Student: How does a nanobody grip a site where greasy leucine and isoleucine side chains on helices lie among charged groups and polar loop backbone? The target is a Na-translocating system protein of the MpsC family, from Virgibacillus alimentarius.

Target sequence: MLRTSKQKNAIDKREVIRIYNQINQEIYDTGISQQKIEISENSLMIFAVHKRVEALKILRDNYPELVSYGNTALFTEFKAKLKENIEDLTGMNIMSILMDYDAATQHSCDIIYFDKNIQNK

Starting nanobody: QVQLVESGGGLAQAGGSLRLSCAASGRTSSIQSTAWFRQPPGKEREFVAAGTRSGVLIYYADSVKGRFTISRDNAKNTVYLQMNSLKPEDTAVYYCAAEVLVSPTTGELYIYWGQGTQVTVSS

Modelled complex:
């Protein structure tokens, strides 16, 4: 669907959820049990509860550095895919994505900063 | 319950090629990753190659990098190890292993091993 030359509409939270869940499935192969999206001025925040399984755990005993590198690579790939897909969805530029995950409680937070205000005026 | 069967081993000359297959059956949709290990005669089992179902992570041991390639056919539940430029040092029993997600809520993984296939490389 083509958008007009006027300012883009407010970010569609349903599409953000779809994108996040697709990326999560592709990278971690697990589902999401809870999710919440908040929008404020120039930021989009995604809160989720999901299990992130450690990749290639079979290598831990003899190649622990590969497991550690692998976990970082998955995290980096998730961020890259999230940036690309959200920019494609919105037509806006993302300045930064800050991500963290608490394995003990399975809570994740993604804070996406845009280079301009994204709230609907 | 996942069963793994390796095939494609045999005798090769140095400089030759072989392709090993690791066919999975049973609850194959829960397989998160597959790895190849080998045990040379009189030596400990060593890592060869590994890859995740998504393909995001693919690792090779330094000794095989550039010569061996891991790939997968998800429709056939089969992972391959293409071994090119074979050397006598590649002589070993080759094993595939799969990491299977047995509890999505806890993230518990179980590792299933195949029975092994012999690769012998003569000079």
């Amino acid at each position: 669907m083509l958008r007009t030359s006027k300012q883009k509409n407010a970010i569609d939270k349903r599409e953000v959820i779809r994108i996040y869940n697709q990326i999560n499935q592709e990278i971690y192969d697990t589902g999401i049990s809870q999710q919440k999206i908040e929008i404020s001025e120039n930021s989009l925040m995604i809160f989720a509860v999901h299990k992130r399984v450690e990749a290639l755990k079979i290598l831990r005993d003899n190649y622990p550095e590969l497991v550690s590198y692998g976990n970082t690579a998955l995290f980096t790939e998730f961020k890259a895919k999230l940036k690309e897909n959200i920019e494609d969805l919105t037509g806006m530029n993302i300045m930064s994505i800050l991500m963290d995950y608490d394995a003990a409680t399975q809570h994740s937070c993604d804070i996406i900063y845009f280079d301009k205000n994204i709230q609907n005026k | 319950q996942v069963q793994l069967v390796e095939s494609g081993g045999g005798l090769a000359q140095a400089g030759g090629s072989l392709r090993l297959s690791c066919a999975a059956s049973g609850r194959t949709s829960s397989i998160q990753s597959t790895a190849w290990f080998r045990q040379p005669p009189g030596k400990e089992r060593e890592f060869v190659a590994a890859g995740t179902r998504s393909g995001v992570l693919i690792y090779y041991a330094d000794s095989v990098k550039g010569r061996f390639t891991i790939s997968r056919d998800n429709a056939k539940n089969t992972v391959y190890l293409q071994m090119n430029s074979l050397k006598p040092e590649d002589t070993a029993v080759y094993y595939c292993a799969a990491e299977v997600l047995v509890s999505p809520t806890t993230g518990e993984l179980y590792i299933y091993w195949g029975q092994g296939t012999q690769v012998t490389v003569s000079s």

Tutor: It must cover hydrophobic surface without stranding polar groups. Every structure and outcome here is a prediction, with no binding experiment behind it. Substitutions are always in the binder, and each design is compared with the best design so far.

Student: Take R53E, Y59W and L109Y. R53 grazes target D29, and L109 rests on target V53 and K57. Y59, in CDR2, covers target L56, L66 and Y69 and hydrogen-bonds to the backbone of L66 and G70. Is the predicted effect on affinity positive, negative or null?

Tutor: Strongly negative. No reliable pose emerges. Larger rings may crowd the interface, and glutamate may repel target D29, but these effects cannot be separated.

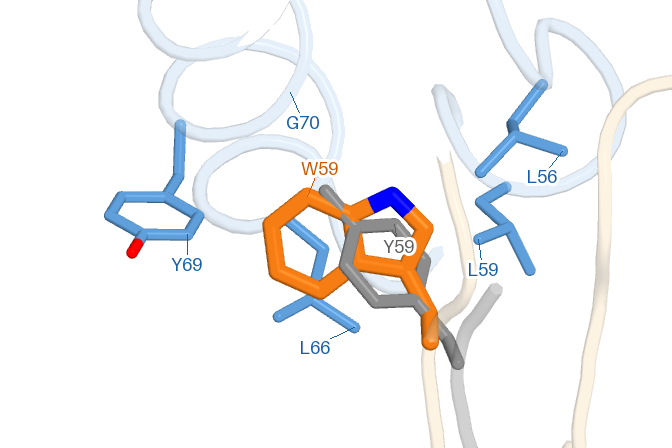
Y59W beside target L56, L66 and Y69, with the old side chain gray, the new one orange and target residues blue. Dashes in these pictures mark polar contacts in a single prediction; only those that persist from model to model count as bonds in the text.

Student: T52 touches target L56, while E99 in CDR3 lies against target L56, K57 and I58 and hydrogen-bonds to their backbone. If built, would a T52E, E99Y design beat the start?

Tutor: Probably not; it falls far short, with no credible placement. Tyrosine likely cannot reproduce those backbone bonds, and T52E puts charge beside a leucine.

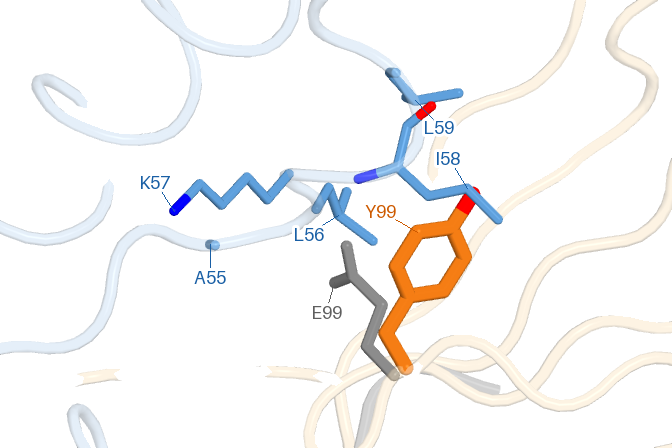
E99Y beside target L56, K57 and I58.

Student: Do Y59R and L109F, at the contacts with target L66 and V53 respectively, favour or disfavour binding?

Tutor: They are predicted to disfavour it heavily. No definite complex results, perhaps because charged arginine suits the hydrophobic patch poorly, though phenylalanine may contribute.

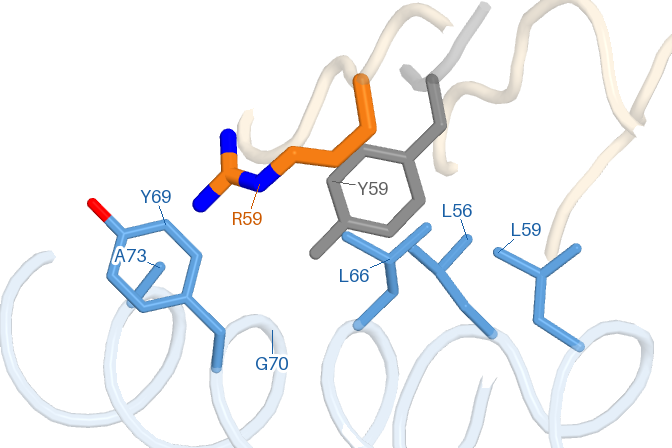
Y59R near target L56, L66 and Y69.

Student: Should Y59K with I111R be avoided? The tyrosine covers that same patch, and I111 leans on target I58.

Tutor: Yes, predicted binding drops sharply, and the pose becomes uncertain. Both put charges at nonpolar contacts, where shedding water is probably costly.

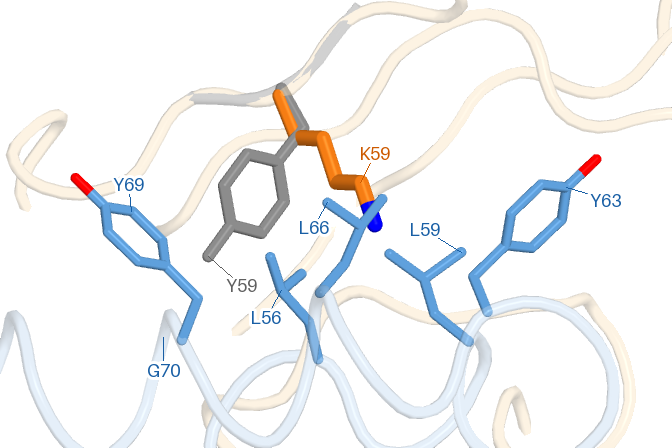
Y59K among target L56, Y63, L66 and Y69.

Student: G51 just reaches target L56, and G107 skims target K51 and V53. What effect do G51S and G107L have?

Tutor: A large negative one on computed affinity, with no dependable pose. Such faint contacts do not explain it; the binder may need glycine's small size or backbone freedom.

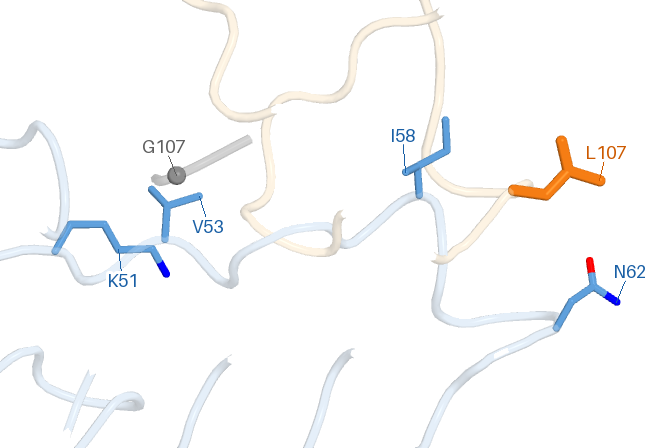
G107L near target K51 and V53.

Student: Would rings at those two lightly touching glycines, G51Y and G107F, beat the start?

Tutor: Probably not, by a wide margin. Again the binder finds no clear position, consistent with at least one site needing glycine.

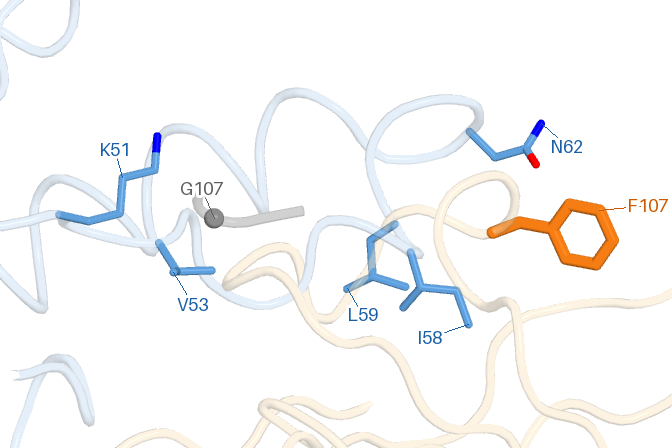
G107F near target K51, V53 and I58.

Student: Comment on S54L with Y59D. S54 brushes target E26, and Y59 sits on the patch around target L66.

Tutor: The pair strongly disfavours modelled binding and gives no trustworthy structure. Short, charged aspartate seems a poor cover for that patch, although S54L could share the blame.

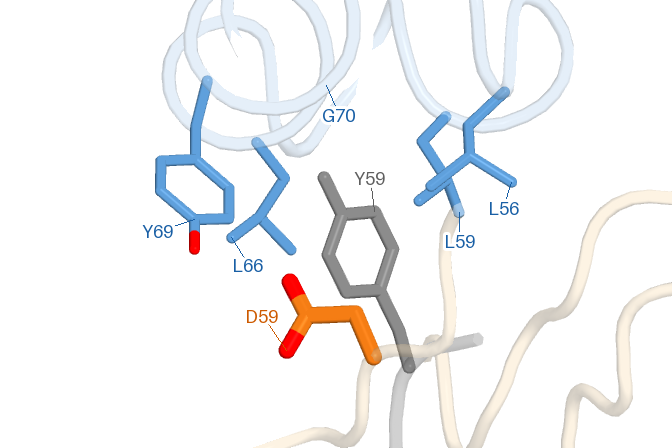
Y59D facing target L56, L66 and Y69.

Student: Should one avoid E99S with L109Y? E99 bonds to the target backbone, and L109 meets target V53 and K57.

Tutor: Yes, expected binding falls steeply, without a settled pose. Serine is probably too short for those bonds, though the tyrosine may also interfere. The start remains the best design so far.

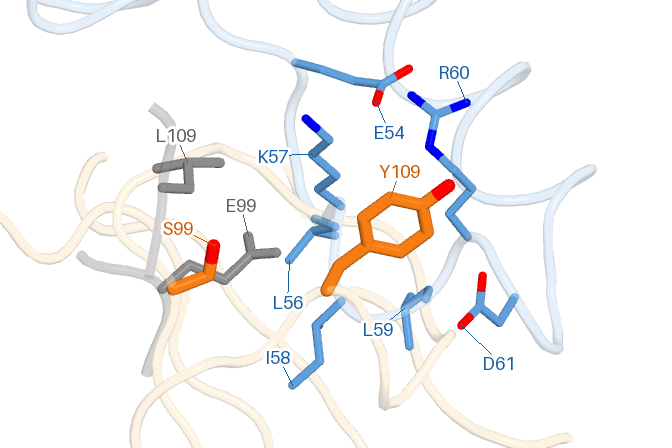
E99S and L109Y around target E54, L56, K57 and I58.

Student: Y59I replaces the tyrosine over target L56, L66 and Y69, and P104Q replaces a proline grazing target K51. Positive, negative or null?

Tutor: Positive in the prediction, and both are carried forward. I59 keeps all three packing partners without tyrosine's hydrogen bonds, Q104 skims target D29, T30 and G31, and binder L57 loses target L74. Hydrophobic cover thus appears sufficient at position 59, but either substitution could supply the gain.

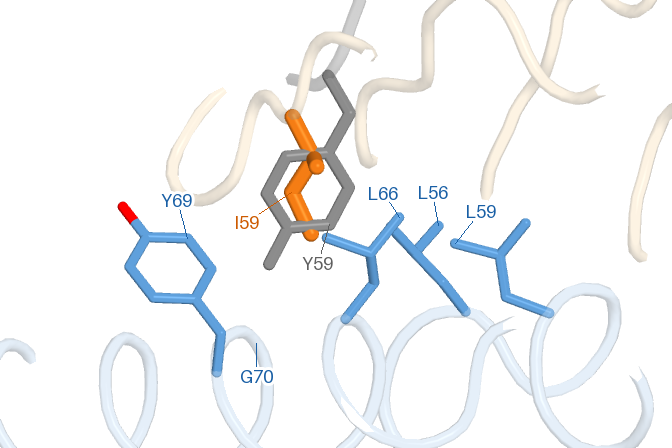
Y59I against target L56, L66 and Y69.

Student: With I59 on that patch and I111 on target I58, would I59M and I111M beat the best design so far?

Tutor: Probably not; the design falls short. Both methionines keep the same partners, and binder R53 gains a salt bridge to target D29, so the contacts leave the loss unexplained. Flexible methionine may cost more to hold still.

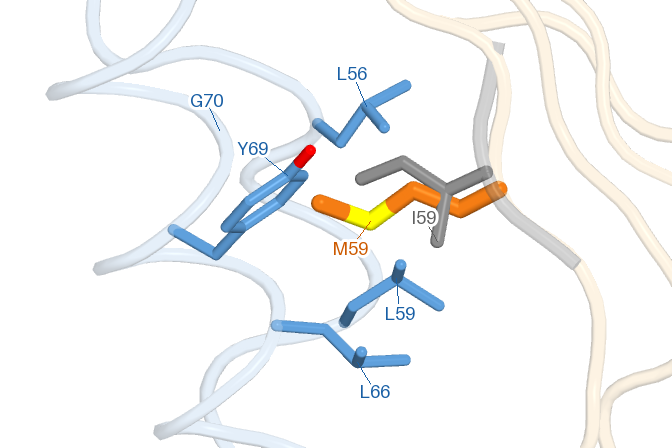
I59M against target L56, L66 and Y69.

Student: Binder L57 now touches target L56, Y69 and G70, and E99 bonds to the backbone of target K57 and I58. Do L57K and E99Q favour binding?

Tutor: They greatly disfavour it in the model, leaving no convincing pose. Lysine on a largely nonpolar surface is a plausible cause, but it is not tested alone.

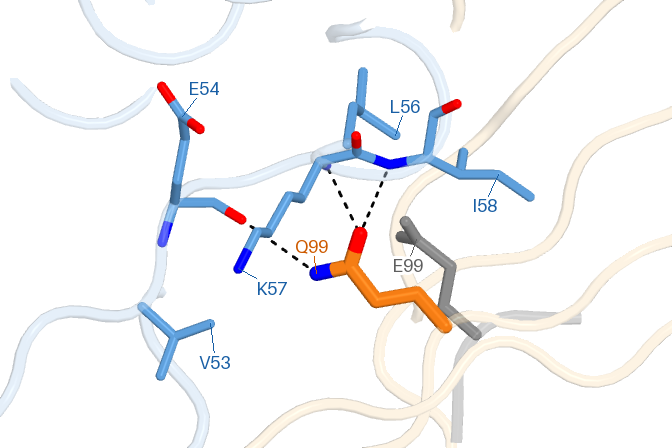
E99Q beside target E54, L56, K57 and I58.

Student: Should S54P, L57V and I111A be avoided? S54 brushes target E26, L57 covers target L56, Y69 and G70, and I111 meets target I58.

Tutor: As a set, yes; predicted binding drops. V57 rests on target G70 and L74 but gives up L56 and Y69, A111 scarcely reaches target I58, and P54 still only brushes target E26. Lost packing probably outweighs what binder T52 gains on target L56 and R53 gains by pairing with target D29.

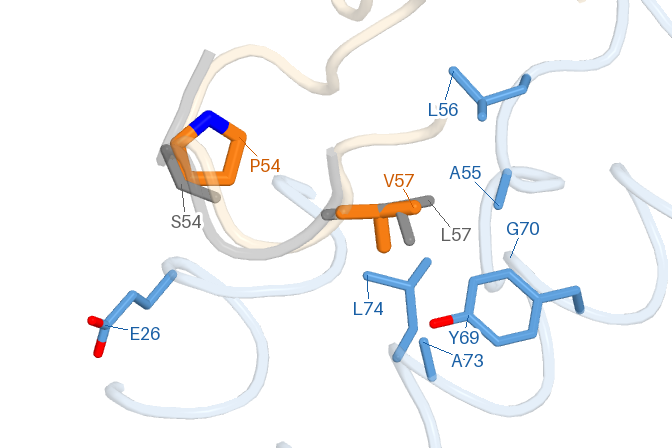
L57V and S54P near target E26, L56, G70 and L74.

Student: What is the effect of L57T, at that same leucine, with A97M, where alanine lightly touches target I58?

Tutor: Very negative for computed affinity, with no reliable complex. Threonine offers less hydrophobic surface, and methionine may not fit alanine's space.

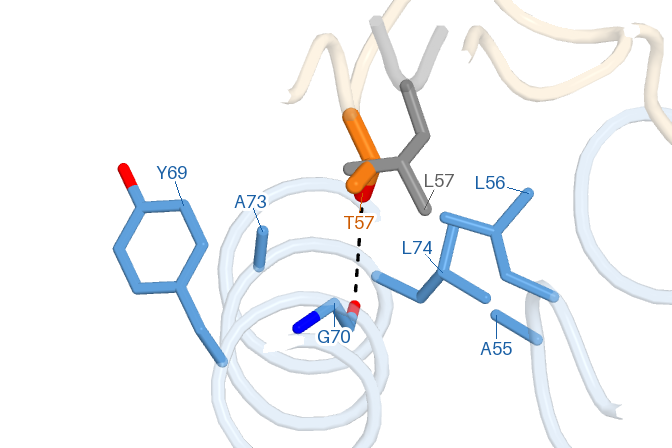
L57T near target L56, Y69 and G70.

Student: Would T52S, L101F and Q104G beat the best design so far? The old contacts are all faint: T52 with target L56, L101 with target D29 and V53, and Q104 with target D29 through G31.

Tutor: Probably not; it ranks lower. F101 settles against target D29, T30 and V53, but S52 and G104 have no lasting contact. Those losses, or a floppier CDR3, may outweigh the ring's packing.

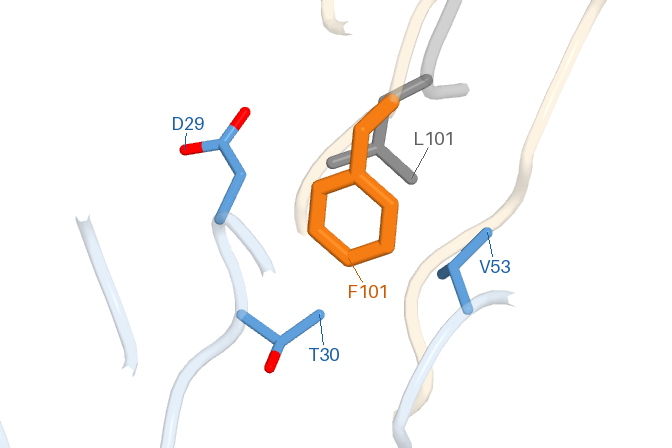
L101F beside target D29, T30 and V53.

Student: Comment on S33L with E99Q. S33, in CDR1, grazes target L56, while E99 bonds to the backbone of target K57 and I58.

Tutor: They favour predicted binding, and both are kept. Q99 bonds to the backbone of target E54, A55, K57 and I58, plausibly because an amide donates hydrogen bonds as well as accepting them. L33 lightly touches target A55, L56 and I58. Packing shifts elsewhere too: binder L57 regains target L74, for instance, while W113 loses target I58. Neither substitution earns sole credit, but the earlier L57K, E99Q result now points more toward the lysine.

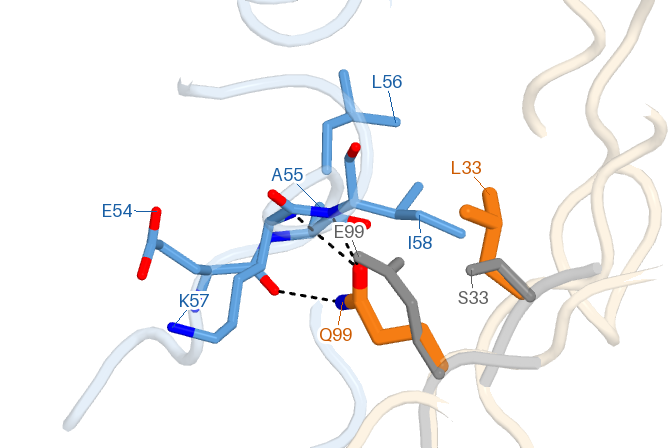
E99Q and S33L along target E54 through I58.

Student: Should Q32M, Y110K and I111Y be avoided? Q32 hydrogen-bonds to target D29, Y110 has no persistent partner, and I111 touches target K57 and I58.

Tutor: No, together they boost modelled binding and are carried forward. M32 gives up the hydrogen bond and lies across target D29 and V53, Y111 covers target I58, and K110 stays free. Binder F37 gains target L59, and Q104 meets target T30 and bonds to the G31 backbone, while binder L101 and L109 lose some packing. Better nonpolar cover may help, but the credit is shared.

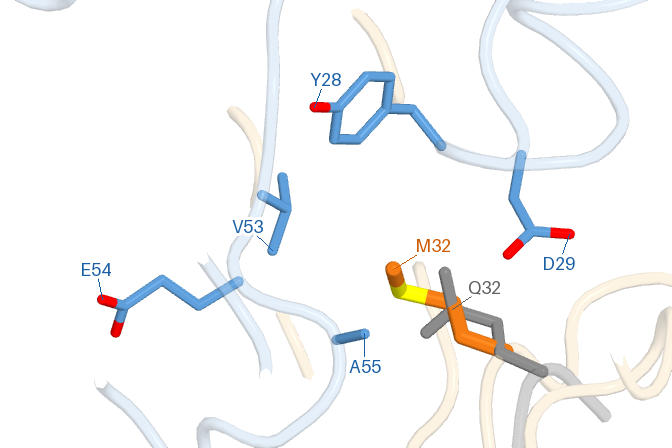
Q32M beside target D29 and V53.

Student: L33 now rests on target L56, A97 grazes target I58, and Q104 holds target T30 and G31. Are L33T, A97Q and Q104G positive, negative or null?

Tutor: Strongly negative in the prediction, with no clear pose. Threonine probably weakens packing, glutamine may crowd position 97, and glycine removes the side chain holding the target loop.

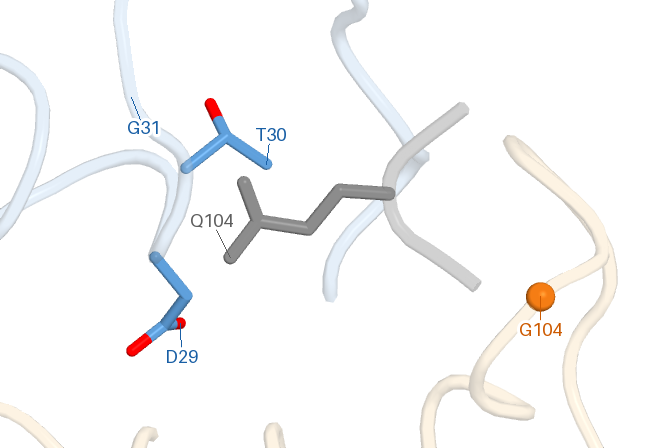
Q104G beside target D29, T30 and G31.

Student: Binder L57 covers target L56, G70 and L74, and I59 covers target L56, L66 and Y69. Would L57F with I59V beat the best design so far?

Tutor: Probably not; it falls short. F57 adds target Y69 and A73 but loses L74, and V59 keeps only target L66. Although Q104 gains a bond to the target D29 backbone, valine may leave the patch underfilled.

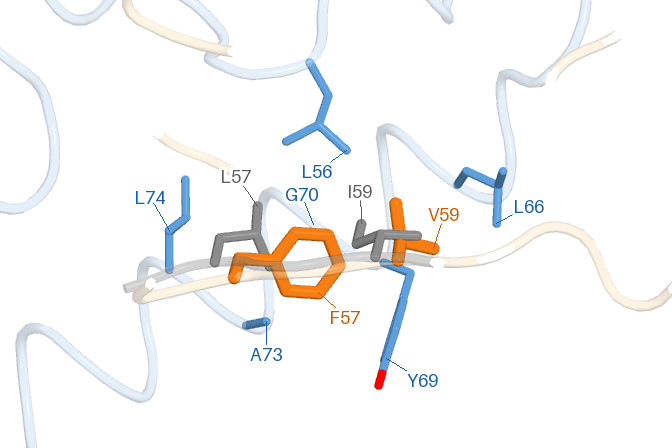
L57F and I59V among target L56, L66, Y69, A73 and L74.

Student: Which design is best overall?

Tutor: The one carrying Q32M, S33L, Y59I, E99Q, P104Q, Y110K and I111Y. It is predicted to bind far better than the start, with a confidently modelled interface.

Final sequence: QVQLVESGGGLAQAGGSLRLSCAASGRTSSIMLTAWFRQPPGKEREFVAAGTRSGVLIIYADSVKGRFTISRDNAKNTVYLQMNSLKPEDTAVYYCAAQVLVSQTTGELKYYWGQGTQVTVSS

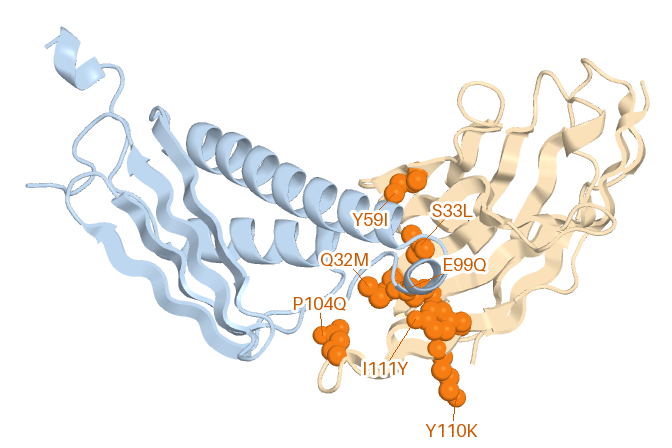
The whole final complex, with the target pale blue, the binder pale orange and side chains that differ from the start as orange spheres.

Student: What does this target want from a binder?

Tutor: The predictions favour a hydrophobic centre, with binder L33, L57 and I59 around target L56, the latter two reaching the helix from target L66 to L74. Binder F37, F47 and Y111 cover the region of target I58 and L59, while M32 and L109 flank target V53. Polar groups complete the fit: glutamines at 99 and 104 bond to target backbone, and R53 pairs with target D29.

Because substitutions always come in groups, single-position lessons are inferences. Still, the predictions argue against charges at binder positions 57, 59 and 111, smaller side chains in place of L57 and I59, bulk at 97, serine or tyrosine at 99, glycine at 104, and replacing both glycines at 51 and 107.